Student: The target is human Mucin-6 (MUC6): GHCSLEGGSFVTTFDARPYRFHGTCTYILLQSPQLPEDGALMAVYDKSGVSHSETSLVAVVYLSRQDKIVISQDEVVTNNGEAKWLPYKTRNITVFRQTSTHLQMATSFGLELVVQLRPIFQAYVTVGPQFRGQTRGLCGNFNGDTTDDFTTSMGIAEGTASLFVDSWRAGNCPAALERETDPCS

The starting minibinder is: SEEEKIKEIREEVKKLIYESTKLLEEARDAGDLYAVRMLFNAIALLFEALKTGDPEKISEALLRLSVALIEVAEKRGDPEAVELLLEAQELLRKALKTGDPELIKEAIKLIKEAAELLG

Predicted complex (target, then binder):
């Protein structure tokens, strides 16, 4: 399964459903029972231009009980707040420079993350087949059906990306729909 | 009947999901990514367990929720909530061994009490 975070907040789910959103928050990108220690992959978005509606990916975070790995657009990689020289590894995770412009996080549990640092900060998530039907978050549910990829954190399939994305917020930030007075909650 | 006991458990789980969602909102407001990740996962597992009605899956999801709430309680320095949650975990482990739905009901009661202390 492949999920991509590209350009101006464009996302393509594991089921190949494309969407765009505008937000300045941390979001749950991927959770699954297949991630050890209640692991979560998160995406951090921030304002990228003069318009308030222009947002882009600024960091990717992998969080578990033991690790908080942050790969940021300033090309600094930290784990639990400590800057790391690459390559480095933990019991289950290896982070290394794939090319002059790409970093890779490889894991023993079927998750692979490739981060493009330049010219634009982008991320590419690959999961093994054991994740099929068992994913949640911005990358969708990986069930082979695009009609329910916008499933919210409360298990409701939405027709709009904004409601879906807002439901996966991991921080205190304005919901995109609050500016448009959306009653869905 | 056993069917009636399971129905009661499902209703109590729905109430607990509501309380846990309130705690999730508070964790979001605080920017507590550790709590947020665990509460998202626990709530999702409770919803999945409700779809099946399987007491074993309900017990496993409640165990996951109790771990999330212990992490919250320890961060806030609330030893009473921690004690309630540890007792709930003991009951849930026993419920998984024995299949006794009354142990699940008692565990839910303790988890709800802990959640109220934390909310």
């Amino acid at each position: 399964g492949h999920c991509s975070l590209e350009g101006g907040s464009f996302v393509t789910t594991f089921d190949a459903r494309p969407y765009r959103f505008h937000g300045t928050c941390t979001y749950i990108l991927l959770q699954s029972p297949q991630l050890p220690e209640d692991g979560a992959l998160m995406a951090v978005y921030d304002k990228s231009g003069v318009s308030h509606s222009e947002t882009s990916l600024v960091a990717v975070v992998y969080l578990s009980r033991q690790d908080k790995i942050v790969i940021s657009q300033d090309e600094v990689v930290t784990n639990n707040g400590e800057a790391k020289w690459l390559p480095y590894k933990t019991r289950n995770i290896t982070v290394f420079r794939q090319t002059s412009t790409h970093l890779q996080m490889a894991t023993s549990f079927g998750l692979e993350l490739v981060v493009q640092l330049r010219p634009i900060f982008q991320a590419y998530v690959t999961v093994g087949p054991q994740f099929r039907g068992q994913t949640r978050g911005l990358c969708g549910n990986f069930n082979g059906d695009t009609t329910d990829d916008f499933t919210t954190s409360m298990g409701i399939a939405e027709g709009t990306a904004s409601l879906f994305v807002d439901s996966w917020r991991a921080g205190n930030c304005p919901a995109a729909l609050e500016r448009e007075t959306d009653p869905c909650s | 009947s056993e069917e009636e006991k399971i129905k009661e458990i499902r209703e109590e789980v729905k109430k607990l999901i509501y309380e846990s969602t309130k705690l999730l909102e508070e964790a979001r407001d605080a920017g507590d990514l550790y709590a947020v990740r665990m509460l998202f996962n626990a709530i999702a597992l409770l919803f999945e367990a409700l779809k099946t009605g399987d007491p074993e899956k309900i017990s496993e999801a409640l165990l996951r929720l109790s771990v999330a709430l212990i992490e919250v309680a320890e961060k806030r320095g609330d030893p009473e909530a921690v004690e309630l949650l540890l007792e709930a975990q003991e009951l849930l482990r026993k419920a998984l061994k024995t299949g006794d739905p009354e142990l699940i009901k008692e565990a839910i009661k303790l988890i709800k009490e802990a959640a109220e202390l934390l909310g």

Tutor: All structures and binding outcomes here are computed predictions, not experimental measurements.

Student: What does R64Y do, in the binder's third helix?

Tutor: It is predicted to weaken binding greatly. R64 lies against the target's D38 and forms a salt bridge with it. Tyrosine has no positive charge to offer that carboxylate, which may be why the binder can no longer be placed reliably. The starting design remains our baseline.

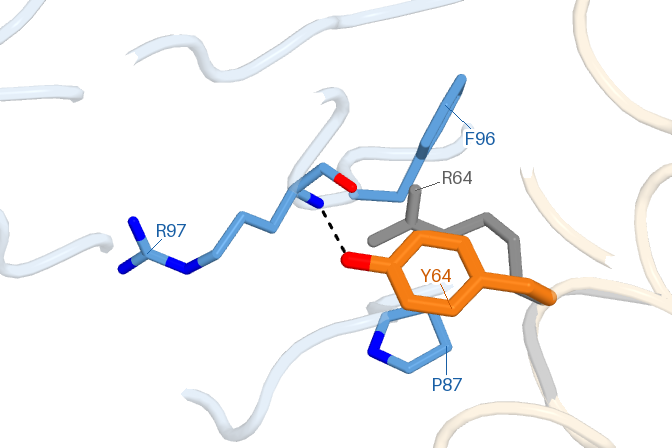
R64Y with the old binder overlaid on the new pose, showing the old side chain in gray, the new in orange, and target P87, F96 and R97 in blue. Here and below, any dashes link polar atoms that lie close in one sampled model; only those that persist from model to model count as bonds in the text.

Student: And R64M?

Tutor: The calculation strongly disfavors it, so it is dropped. Methionine is long and flexible like arginine, but cannot form the salt bridge, and the pose is again uncertain. Shape alone seems insufficient here.

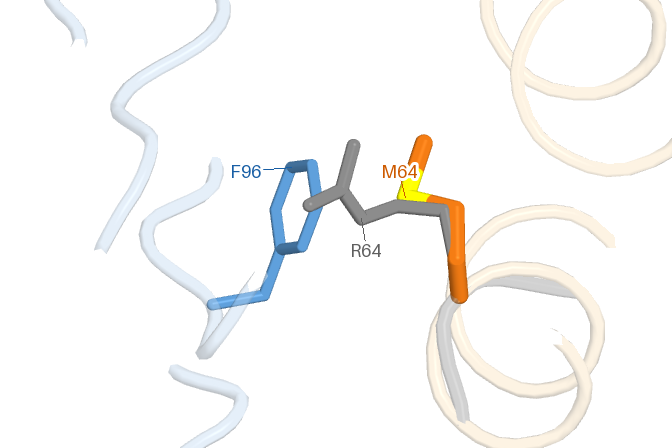
R64M near target F96, with the old binder overlaid on the new pose.

Student: What about R64K?

Tutor: That is a slight predicted gain, and K64 enters the baseline. Lysine keeps both the packing and the salt bridge with target D38. Together, these variants suggest that positive charge is what counts, though the contacts do not explain lysine's small edge.

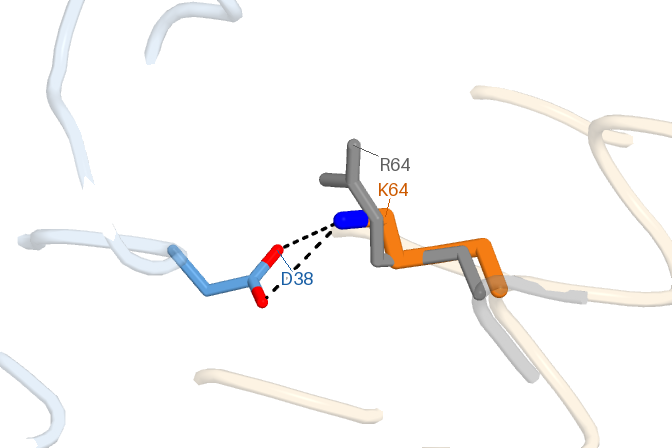
R64K beside target D38.

Student: How does V36K fare, in the second helix?

Tutor: It is predicted to destabilize the complex severely, so valine stays. V36 rests against target A170, a small nonpolar partner. With lysine, no dependable arrangement emerges, perhaps because a long, charged side chain is hard to accommodate there.

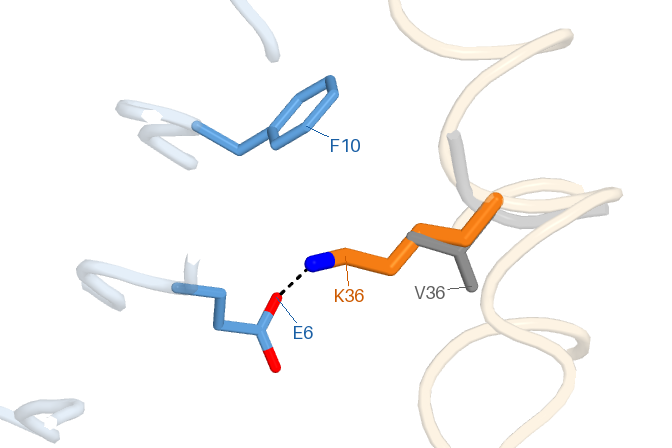
V36K with target E6 and F10, the old binder superimposed on the new pose.

Student: And F47M, further along that helix?

Tutor: Predicted binding is essentially unchanged, and the baseline keeps F47. Both phenylalanine and methionine lean on target M154, so one hydrophobic contact apparently substitutes for another.

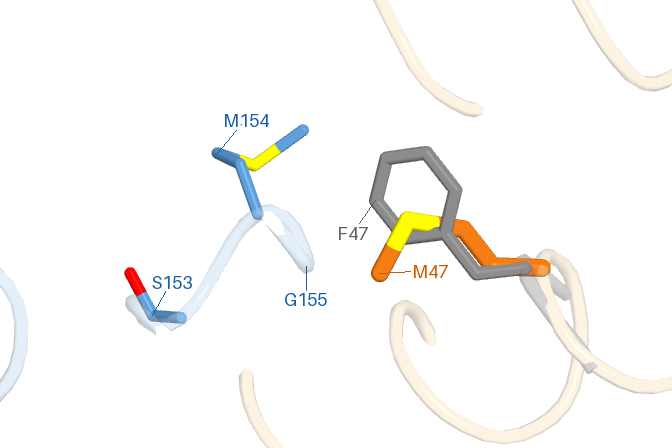
F47M with target S153, M154 and G155.

Student: What happens with V36R?

Tutor: The variant is predicted to bind far worse and is set aside. Where valine sits against target A170, arginine leaves the docking uncertain. Like lysine, it adds both length and charge, so we cannot tell which does the harm.

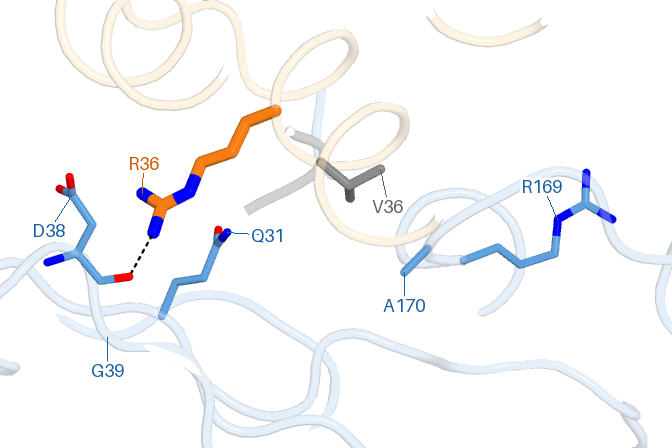
V36R with target Q31, D38, G39, R169 and A170.

Student: What does F47S do?

Tutor: The calculation is about neutral on it, so the baseline stands. The small, polar serine only grazes target M154. Elsewhere, binder F40 gains contact with target A170, while binder E71 meets target R65 but also nears the like-charged D38. These shifts may offset the lost packing, or the ring may contribute little to begin with.

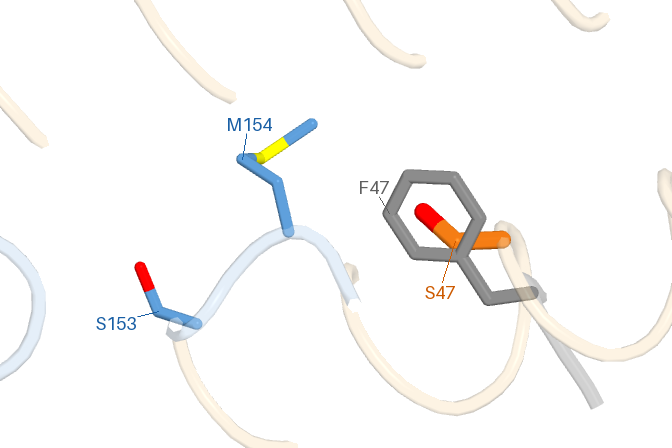
F47S beside target S153 and M154.

Student: And F47L?

Tutor: This replacement is predicted to strengthen binding greatly, and it joins the baseline. Leucine contacts target M154, as phenylalanine does. The new contacts appear in the binder's first helix: R28 settles against target A170 and G171, and D29 hydrogen-bonds to target N172. Since methionine and serine make little difference, leucine's compact, branched shape may let the whole binder seat better, but that is an inference.

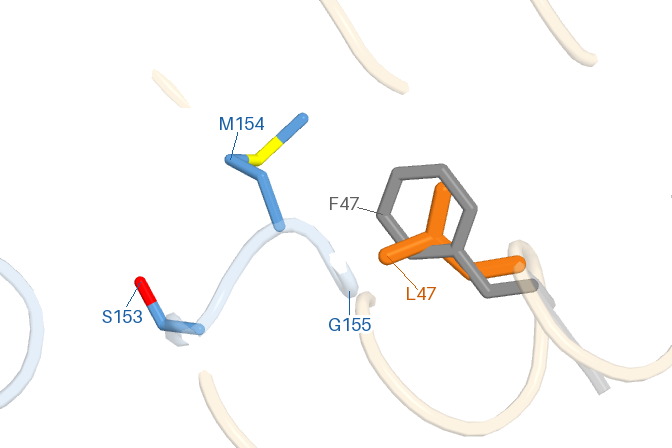
F47L with target S153, M154 and G155.

Student: How about E25D, R28T, D29L and N41H in one trial?

Tutor: They bring a large predicted loss, and none is kept. In the baseline's first helix, E25 forms a salt bridge with target R169, R28 hydrogen-bonds to the backbone of target S167 and R169, and D29 bonds to target N172. On the second helix, N41 hydrogen-bonds to target D38 and R136. The variant has no trustworthy placement. Aspartate and threonine may fall short of their partners, leucine's side chain cannot hydrogen-bond, and histidine alters the geometry, but no single replacement can be blamed.

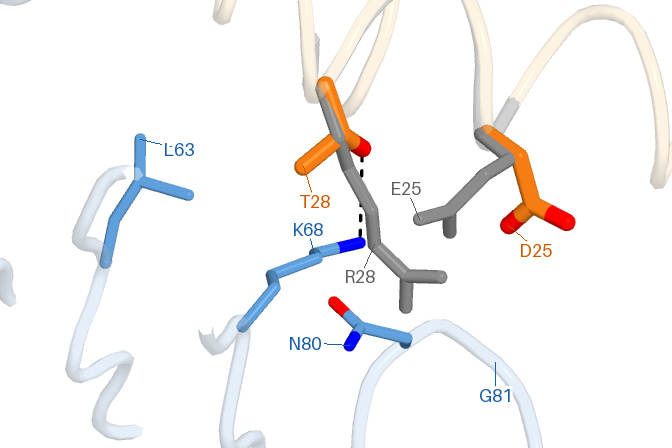
R28T and E25D with target L63, K68, N80 and G81, the old binder overlaid on the new pose.

Student: What of R28W, Y34F, R37Q and N41Q?

Tutor: That set is heavily disfavored by the calculation, leaving the baseline as it is. Besides changing R28 and N41, it alters two second-helix residues. Y34 lies against target L63, while R37 hydrogen-bonds to the backbone of target E37 and D38, touches target L63 and S64, and makes a backbone hydrogen bond with target Q31. The new pose is too uncertain to read. Disrupted hydrogen bonding is a plausible cause, though the four effects cannot be separated.

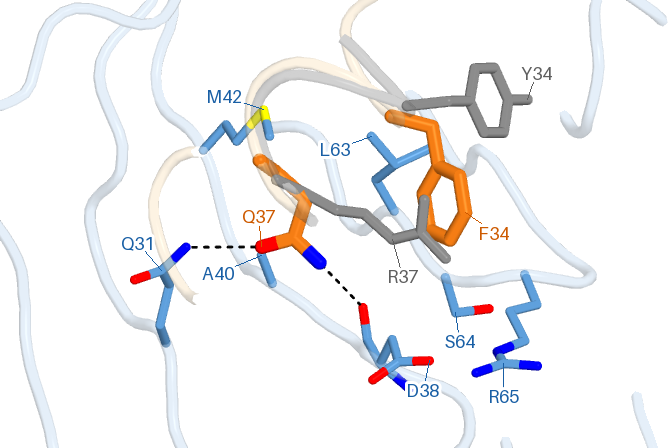
R37Q and Y34F with target Q31, D38, L63 and S64 among the residues drawn.

Student: And I17V with L33D?

Tutor: Binding is predicted to be much weaker, so both are discarded. I17, in the first helix, only brushes target M154, whereas L33, in the second, nestles against target M42 and A170. The variant finds no convincing position. A carboxylate on that nonpolar patch is the likelier culprit, but neither replacement is tested alone.

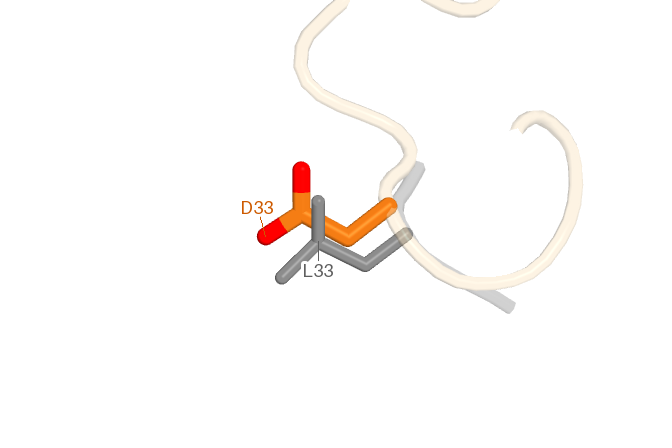
L33D with the old binder overlaid on the new pose and no target residue near enough to draw.

Student: What comes of R28K, D29K, Y34Q and V67E?

Tutor: Together they are predicted to stabilize the complex, and all four pass into the baseline. K28 keeps the hydrogen bond to the backbone of target R169 and the packing along R169 to G171. It loses the bond to target S167, but also arginine's close approach to the positive charge of R169. K29 gives up the hydrogen bond to target N172 and hardly reaches it.

Q34 still touches target L63 and adds a hydrogen bond to the backbone of target S64. In the third helix, V67 has no steady partner, whereas E67 forms a salt bridge with target R65, despite lying near the negative D38. Binder R37 and F40 gain some packing, while binder L33 and M38 lose some. The new polar contacts and eased repulsion at position 28 may outweigh the costs, but the credit belongs to the group.

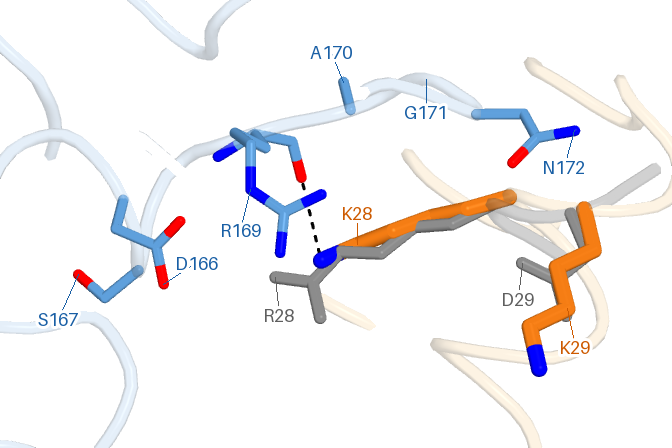
R28K and D29K beside target D166 through N172.

Student: What about K28R, Q34Y, L47F and E67V?

Tutor: The predicted loss is large, and the baseline holds. Restoring these starting residues removes the glutamine that bonds to target S64, the glutamate that pairs with target R65 and the leucine against target M154, and may revive the repulsion with target R169. No reliable pose results. The starting design does dock with these same four residues, so the contacts do not fully explain the drop; the surrounding sequence, now including binder K29, may matter.

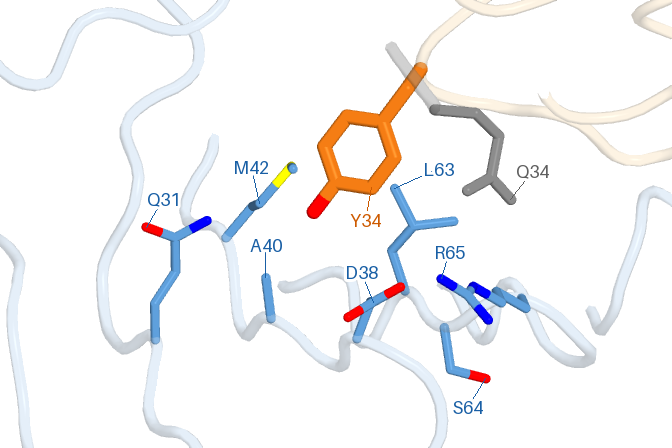
Q34Y with target residues including M42, L63, S64 and R65.

Student: And Q34E, R37T and A44W, all in the second helix?

Tutor: This variant is predicted to bind worse and is not carried forward. E34 still touches target L63 but loses the bond to S64. T37 retains only the backbone hydrogen bond with target Q31, giving up arginine's wider network. W44 extends alanine's contact with target R136 to S32 and P33. Meanwhile, binder N41 loses its bond to target R136, and binder K64 loses its packing against target D38 and approaches the positive R65. The added bulk apparently does not repay those losses, though each replacement's share is unknown.

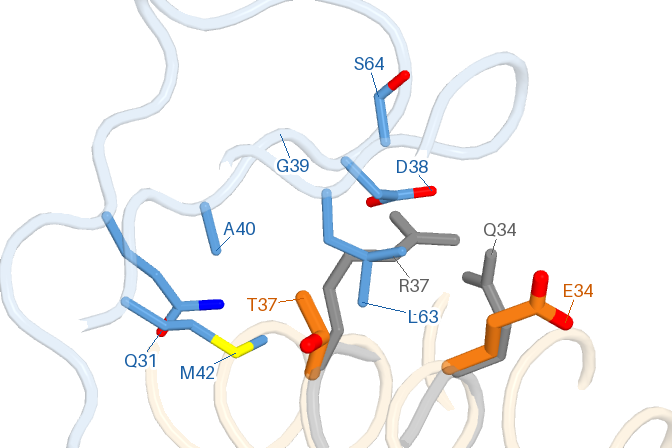
R37T and Q34E with target residues including Q31, D38, L63 and S64.

Student: Which design comes out best overall?

Tutor: The one carrying R28K, D29K, Y34Q, F47L, R64K and V67E. It is predicted to bind far better than the start, with a confidently modelled interface.

Its sequence is: SEEEKIKEIREEVKKLIYESTKLLEEAKKAGDLQAVRMLFNAIALLLEALKTGDPEKISEALLKLSEALIEVAEKRGDPEAVELLLEAQELLRKALKTGDPELIKEAIKLIKEAAELLG

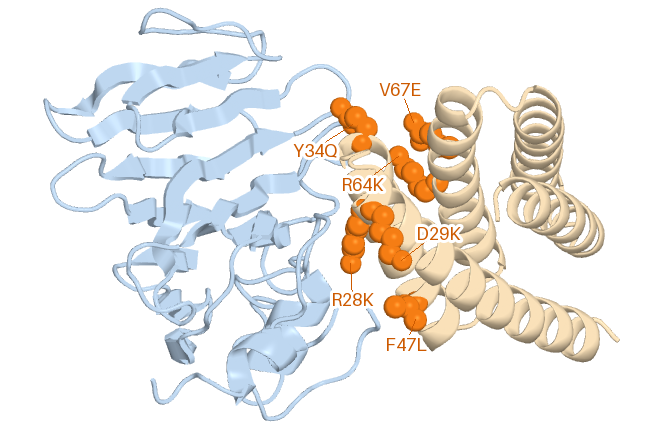
The whole final complex, with the target pale blue, the binder pale orange and side chains that differ from the start as orange spheres.

Student: So what does this target want from a binder?

Tutor: The predictions favor nonpolar packing from the second helix, supported by polar contacts to the target's loops. Binder L33 meets target M42 and L63, V36 meets target A170, and F40 spreads over target I28, S153 and W168 to A170. Against target M154, leucine is the best of the residues tried at binder position 47.

They also favor a positive charge at binder position 64, facing target D38, and keeping the hydrogen bonds of binder R37 and N41, though those two are changed only in groups. Binder K28, Q34 and E67, reaching target R169, S64 and R65 respectively, are favored as part of a set.

The calculation argues against uncharged replacements at binder position 64 and long, positive ones at 36. On the less direct evidence of combined replacements, it also disfavors an acid at 33 and a shorter side chain at 37.